# Nanobody mutations against the Campylobacter jejuni outer-membrane lipoprotein carrier protein

A phenylalanine in a loop of the target stood out in the starting model, surrounded by side chains from the nanobody's framework and all three of its binding loops (CDRs). Beside it, CDR3 reached into a hydrophobic pocket lined largely by strands. The target was the outer-membrane lipoprotein carrier protein of Campylobacter jejuni subsp. jejuni serotype O:2.

Target sequence: LDLNFNTFSSNFTQIVKSKNSTLSYSGHFILSKDQAYWSYDTPSKKEIYINKNQVTIVEHDLEQVIFSHLDNIPNLNEIFKKASLIDKDKLVAKYDNINYTIKLNQEQIQSISYKDEFENDVIINLNNQIKNPKINSDVFKAKIPQNYDIVR

Starting nanobody (VHH): EVQLVESGGGLVQPGGSLRLSCAASGFTISSAQIIGWVRRAPGKGEELVAYLKPRDGSTDYADSVKGRFTISADISKNTAYLQMNSLRVEDTAVYYCAKITTLPFGSAYHWGQGTLVTVSS

Folding the sequences together gives this model.
Amino acid sequence: LDLNFNTFSSNFTQIVKSKNSTLSYSGHFILSKDQAYWSYDTPSKKEIYINKNQVTIVEHDLEQVIFSHLDNIPNLNEIFKKASLIDKDKLVAKYDNINYTIKLNQEQIQSISYKDEFENDVIINLNNQIKNPKINSDVFKAKIPQNYDIVR
Amino acid sequence: EVQLVESGGGLVQPGGSLRLSCAASGFTISSAQIIGWVRRAPGKGEELVAYLKPRDGSTDYADSVKGRFTISADISKNTAYLQMNSLRVEDTAVYYCAKITTLPFGSAYHWGQGTLVTVSS
Repeated sequence: LDLNFNTFSSNFTQIVKSKNSTLSYSGHFILSKDQAYWSYDTPSKKEIYINKNQVTIVEHDLEQVIFSHLDNIPNLNEIFKKASLIDKDKLVAKYDNINYTIKLNQEQIQSISYKDEFENDVIINLNNQIKNPKINSDVFKAKIPQNYDIVR
Repeated sequence: EVQLVESGGGLVQPGGSLRLSCAASGFTISSAQIIGWVRRAPGKGEELVAYLKPRDGSTDYADSVKGRFTISADISKNTAYLQMNSLRVEDTAVYYCAKITTLPFGSAYHWGQGTLVTVSS
């Protein structure tokens, strides 16, 4: 089983369970080795562009874009490189002090789960994943409508 | 250009108090998703001791400091604070202010340089 990829895409559902609430999100994502694009459809329309240390979050419901410079951005490809099989359909990885569990179904990724530093339980379920699809690099460039407020 | 500058560390006796400051520039604290304080002690890993979500004002604390530490922010000064009361020897650490953004596969951080707090008699 080889989890390495040059590009990767999938639909997803994401469940974030905190002490007081459970939040459910859905959308799709596209990854390369060092860039990422996330598109959330529910509960609100949001896009996240990651290019090295630059994170751009486009909040369509607020007509707002946030530009952030951040260090230590998590990288799925690096998480996969640290993964070790512990059962026929289950891998674990430790990356940046977070323990990830990767569940497989018929050699595809079924879910990736972890407990974050805020004690939230996060599970990301994948559907319609494609390993190494041909990707137009323009997908990683943020497209910001002129009328949006810019926040730094 | 984004900077976080911590100050207020020093030497204090057990049971004492100290207030740490984190002056932000290059962004506004009110626009951050999360502002947090992380400490590193010799021979120990990182611990997120307190965080604040500026959008709704909510805060939370690690069990080790709950009831003793208080995080706050002064938006007009673009500065976050950590009030540390009833200090113990085990609170000795370098304390870092951080701008934290949650992302789908974990969180991304922008760190300050840290300020040393030493608690000893």

All structures and outcomes here were computed predictions, untested by experiment. Residues are numbered sequentially along each chain, without an antibody numbering scheme. Each mutant was compared with its parent sequence, the best design up to that point.

## Mutant 1

Changing threonine 101 to phenylalanine and proline 104 to tyrosine, both in CDR3, was predicted to be very harmful. Thr101 had rested against target Leu70, while Pro104 had touched target Trp38 and made a backbone hydrogen bond to target Tyr114. The mutant could not be placed reliably, so its contacts offered no explanation. Neither mutation was kept.

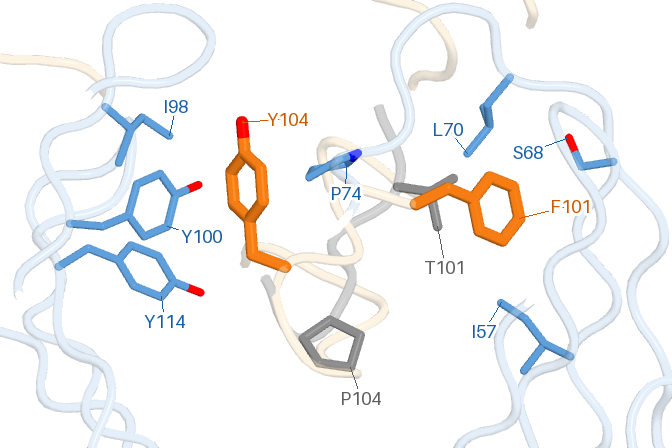
Threonine 101 to phenylalanine and proline 104 to tyrosine, with old side chains gray, new ones orange and target residues, including Leu70 and Tyr114, blue. The close-ups each come from a single predicted structure, whose polar contacts are dashed; the discussion ignores those that don't recur across predictions.

## Mutant 2

With tyrosine 51 changed to tryptophan in CDR2, the design ranked far worse and was dropped. Either ring lay against target Phe118, but the nanobody shifted, losing contacts with target Arg152 and Glu117 while its Val2 met target Gln64 and Val151. The larger ring may have been hard to accommodate in this sequence, though its own contacts did not show why.

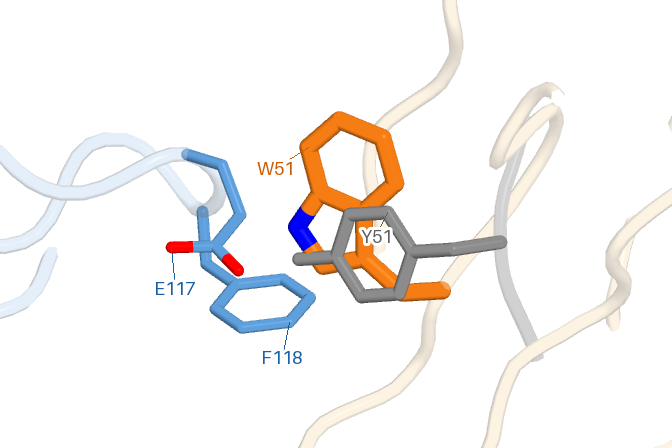
Tyrosine 51 to tryptophan, beside target Glu117 and Phe118.

## Mutant 3

Mutating threonine 102 to phenylalanine in CDR3 reduced predicted binding, and the parent sequence stayed. Threonine had sat against target Phe118, whereas phenylalanine only grazed that residue and others nearby, including Val16 and Asp116. The nanobody moved much as in mutant 2. A large, wholly nonpolar ring perhaps suited this partly polar patch poorly.

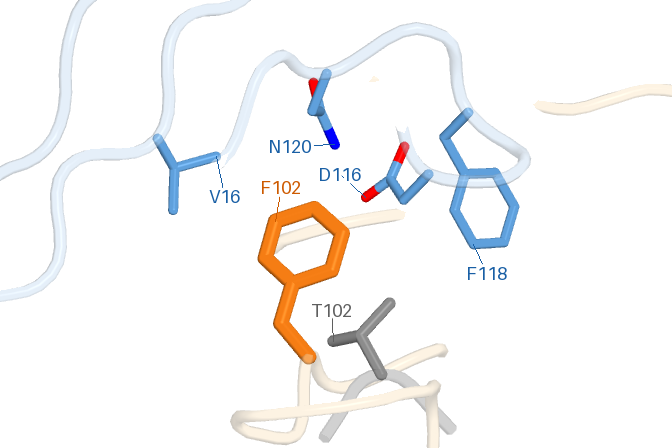
Threonine 102 to phenylalanine, near target Val16, Asp116, Phe118 and Asn120.

## Mutant 4

The CDR3 pair threonine 101 to leucine and alanine 108 to tyrosine came out far behind in the prediction and was discarded. Leucine kept the contact with target Leu70 and added Val55 and Ile57. Ala108 had fitted against target Leu70 and Ile73; tyrosine gave up Ile73 and hydrogen-bonded to the backbone of target Asp71. Binder Lys99 also lost its hydrogen bond to target Ser68. The added bulk may have disturbed the loop's seating despite the new contacts.

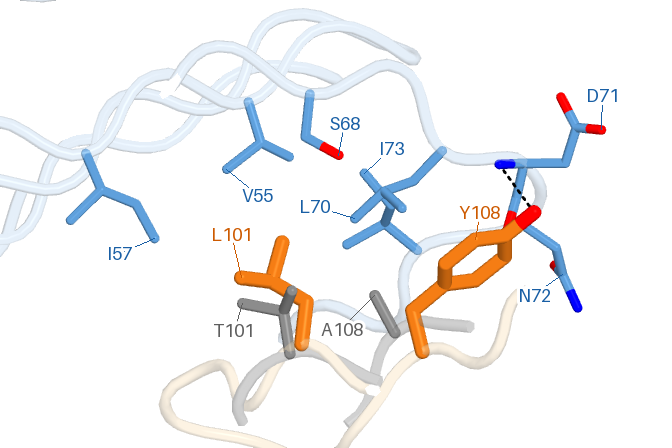
Threonine 101 to leucine and alanine 108 to tyrosine, with target Val55, Ile57, Leu70, Asp71 and Ile73.

## Mutant 5

Combining tyrosine 51 to tryptophan with threonine 101 to leucine improved predicted binding, and both entered the parent sequence. Trp51 stayed against target Phe118. Leu101 reached beyond target Leu70 to Val55 and Ile57, a hydrophobic strand surface that plausibly suited leucine better than the shorter, polar threonine. Comparison with mutant 2 showed that leucine helped when Trp51 was present. Whether tryptophan contributed anything in return remained unknown.

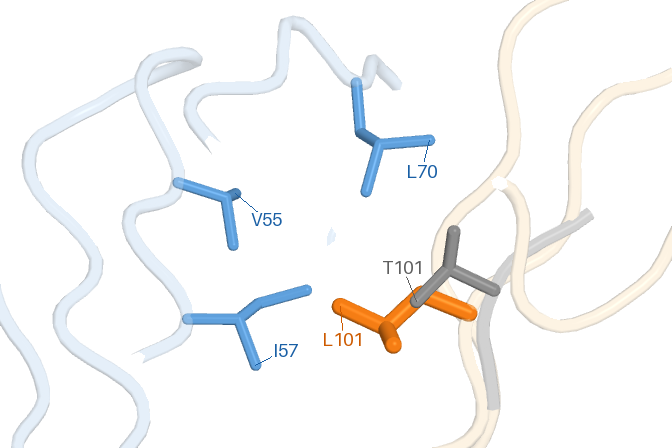
Threonine 101 to leucine, beside target Val55, Ile57 and Leu70.

## Mutant 6

Leucine 101 to aspartate and tyrosine 109 to phenylalanine, both in CDR3, together ranked far worse and were not retained. Aspartate lost leucine's hydrophobic contacts and put a negative charge near target Glu59, a likely source of repulsion. Tyr109 had hydrogen-bonded to target Glu117 and, backbone to backbone, to target Asp71; phenylalanine did neither. The nanobody shifted, and its Arg55 lost a salt bridge to target Glu59. Either mutation could have been responsible.

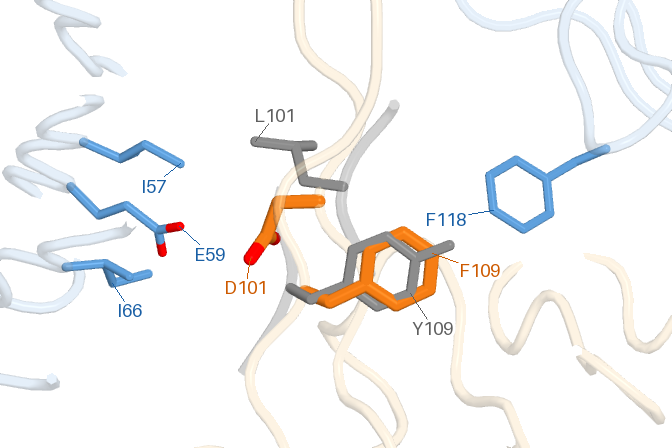
Leucine 101 to aspartate and tyrosine 109 to phenylalanine, with the old binder overlaid on the new pose near target Ile57, Glu59, Ile66 and Phe118.

## Mutant 7

Glutamine 33 to tyrosine in CDR1, paired with alanine 108 to tyrosine, sharply reduced predicted binding, so the parent sequence stood. Gln33 had lacked a stable partner, while Tyr33 hydrogen-bonded to target Lys46 and touched target Ile66. Tyr108 again traded target Ile73 for Asp71, and neighbouring binder Ser107 lost its hydrogen bond to target Glu117. Together with mutant 4, this suggested limited room at 108, although that mutation was never tested alone.

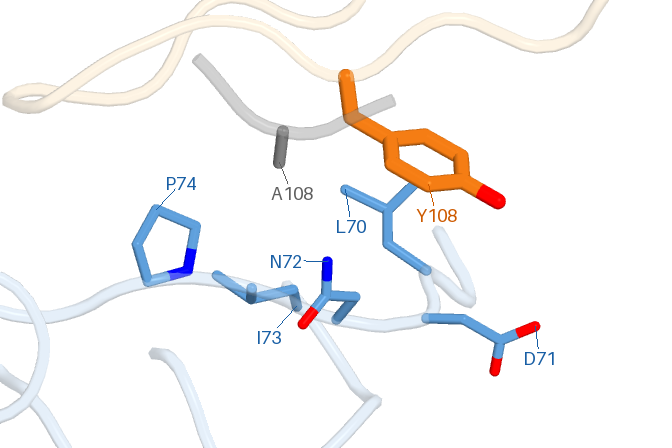
Alanine 108 to tyrosine, alongside target Leu70 through Pro74.

## Mutant 8

After phenylalanine 105 to leucine and serine 107 to alanine in CDR3, predicted binding was essentially unchanged, and the pair was not adopted. In the target's pocket, leucine retained Trp38, Leu76 and a backbone hydrogen bond to Tyr100, but no longer reached Phe29, Ile112 or Ile124. Alanine, lacking a hydroxyl, lost serine's hydrogen bond to target Glu117. Gains elsewhere, such as binder Leu103 meeting target Val55, may have offset the losses.

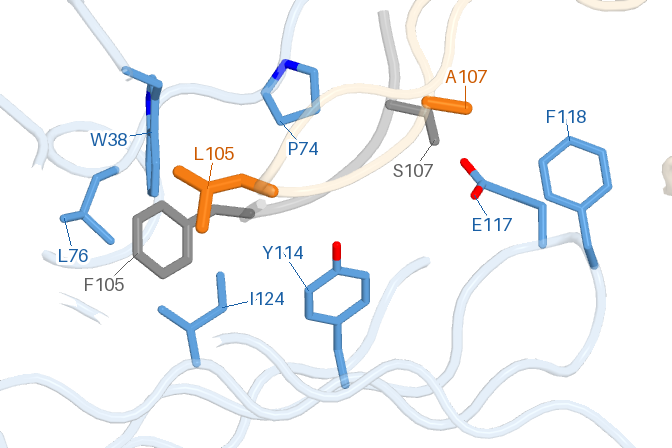
Phenylalanine 105 to leucine and serine 107 to alanine, with target Trp38, Leu76, Glu117 and Ile124.

## Mutant 9

Threonine 102 to tyrosine with tyrosine 109 to asparagine was predicted to be harmless but no improvement, and was not carried forward. Tyr102 kept the contact with target Phe118 and hydrogen-bonded to target Asp116, suggesting that a ring could fit here if it carried a polar group. Asn109 lost the hydrogen bonds to target Asp71 and Glu117 and only brushed the surface. The two effects may have cancelled.

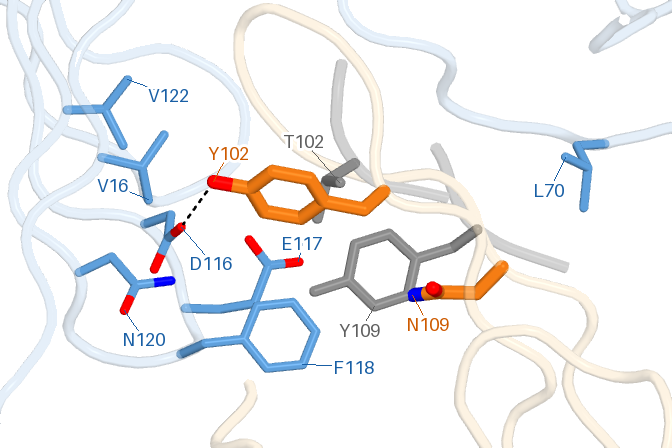
Threonine 102 to tyrosine and tyrosine 109 to asparagine, near target Leu70, Asp116, Glu117 and Phe118.

## Mutant 10

Mutating threonine 102 to phenylalanine and alanine 108 to valine left the design far behind in the prediction, and both were dropped. The original small residues had touched target Phe118 (from 102) and target Leu70 and Ile73 (from 108). No dependable arrangement emerged for the mutant, so the structural cause stayed unclear.

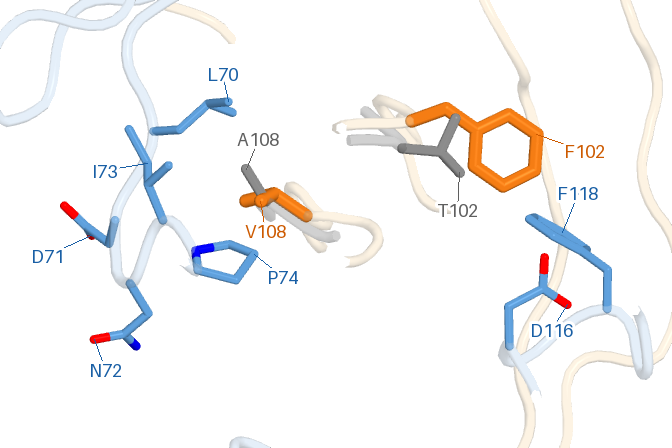
Threonine 102 to phenylalanine and alanine 108 to valine, with target Leu70, Ile73, Asp116 and Phe118.

## Mutant 11

On its own, phenylalanine 105 to leucine ranked better and gave the new parent sequence. As in mutant 8, leucine held target Trp38, Leu76 and Tyr100 while giving up the ring's other pocket contacts, and binder Leu103 gained target Val55. A smaller hydrophobic residue may have let the loop settle differently. Mutant 8 differed only by carrying Ala107, which pointed to a benefit from serine there.

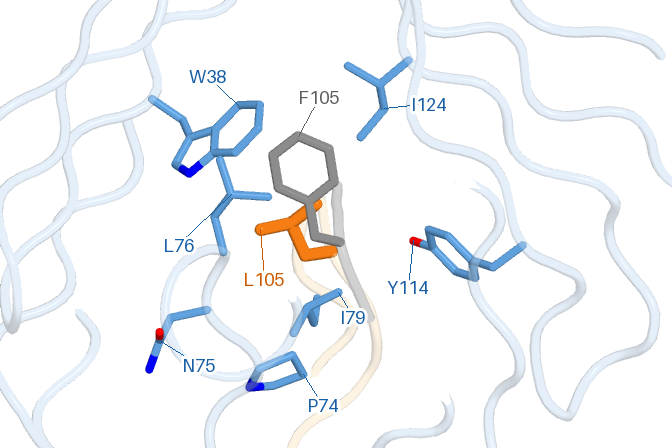
Phenylalanine 105 to leucine, among target Trp38, Leu76, Ile79 and Ile124.

## Mutant 12

Alanine 32 to serine in CDR1, with the reversion of leucine 105 to phenylalanine, was predicted to be slightly helpful, and both were kept. Phe105 regained target Phe29, Ile112 and Ile124, while binder Leu101 and Leu103 lost target Val55. Neither residue at 32 touched the target consistently, but nearby binder Thr28 and Ser31 gained hydrogen bonds to the backbone of target Arg152. Only Ser32 separated this design from the lower-ranked mutant 5, so serine appeared to help indirectly, perhaps by shaping CDR1.

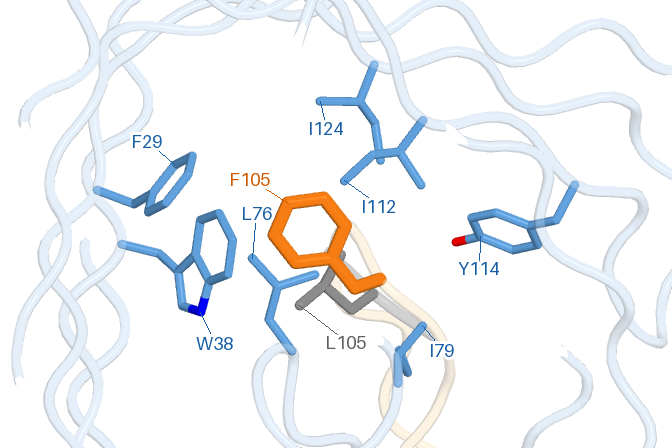
Leucine 105 to phenylalanine, among target Phe29, Trp38, Leu76, Ile112 and Ile124.

## Mutant 13

In CDR3, glycine 106 to isoleucine plus histidine 110 to tyrosine greatly reduced predicted binding and was set aside. Isoleucine touched target Leu70, Ile73 and Pro74 but lost glycine's backbone hydrogen bond to target Tyr114. Position 110 left target Leu70 and Asp71 for Ile66 and Val151. The nanobody moved, breaking the CDR1 hydrogen bonds to target Arg152. Glycine may have permitted a backbone shape that isoleucine could not, though the mutations were not separated.

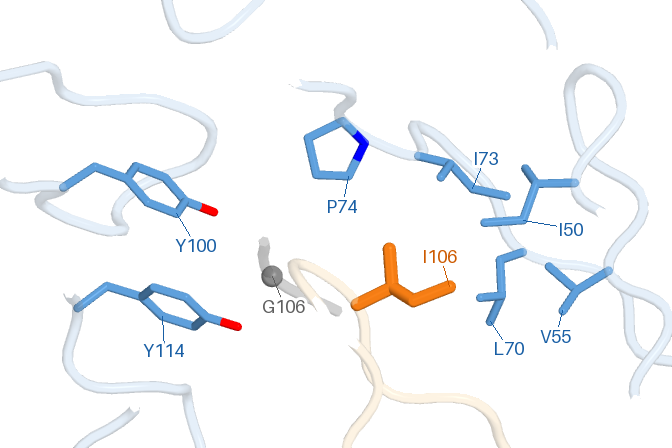
Glycine 106 to isoleucine, near target Leu70, Ile73, Pro74 and Tyr114.

## Mutant 14

Lysine 53 to arginine in CDR2 ranked about level with the parent sequence and was not kept. Neither side chain had a lasting target contact, and both were positively charged, consistent with a neutral result. Elsewhere, binder Trp111 gained a hydrogen bond to target Asn72, and binder Tyr109 lost its packing against target Glu117.

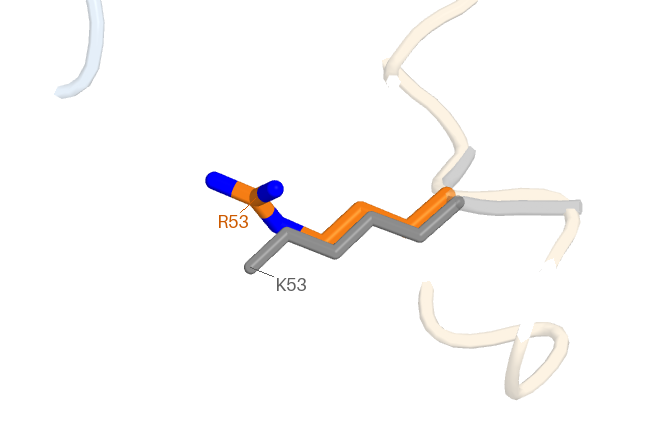
Lysine 53 to arginine, with no target residue close enough to draw.

## The best design

Mutant 12 was best overall, ranking far above the start with a confidently predicted interface. It carried alanine 32 to serine, tyrosine 51 to tryptophan and threonine 101 to leucine.

Final sequence: EVQLVESGGGLVQPGGSLRLSCAASGFTISSSQIIGWVRRAPGKGEELVAWLKPRDGSTDYADSVKGRFTISADISKNTAYLQMNSLRVEDTAVYYCAKILTLPFGSAYHWGQGTLVTVSS

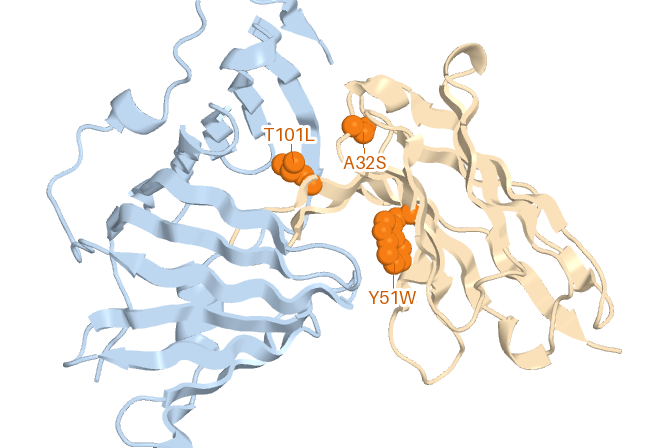
The final complex, with the target pale blue, the binder pale orange and side chains differing from the start as orange spheres.

## What the predictions favored

CDR3 carried most of the modelled interface. The predictions favored hydrophobic side chains along the target's strands and pocket: binder Leu101 against target Ile57 and Leu70, and phenylalanine or leucine at 105 against target Trp38 and Leu76. Between them, binder Leu103, never varied, covered target Ile48 and Ile50. Binder Pro104 and Gly106 supplied backbone hydrogen bonds to target Tyr114.

Around the pocket, the best design enclosed target Phe118 with binder Ile34, Leu48, Trp51, Ile100 and Thr102, and offered polar Ser107 and Tyr109 to target Glu117. Serine was favored at binder position 32, beside the CDR1 residues that held target Arg152.

The predictions argued against binder Trp51 without Leu101, and against phenylalanine at 102. Less certainly, because these came only in paired mutations, they disfavored aspartate or phenylalanine at 101, enlarging Ala108, and bulky replacements for Pro104 or Gly106. Added contacts did not reliably help, and every mutant that shifted the nanobody to a new position ranked worse.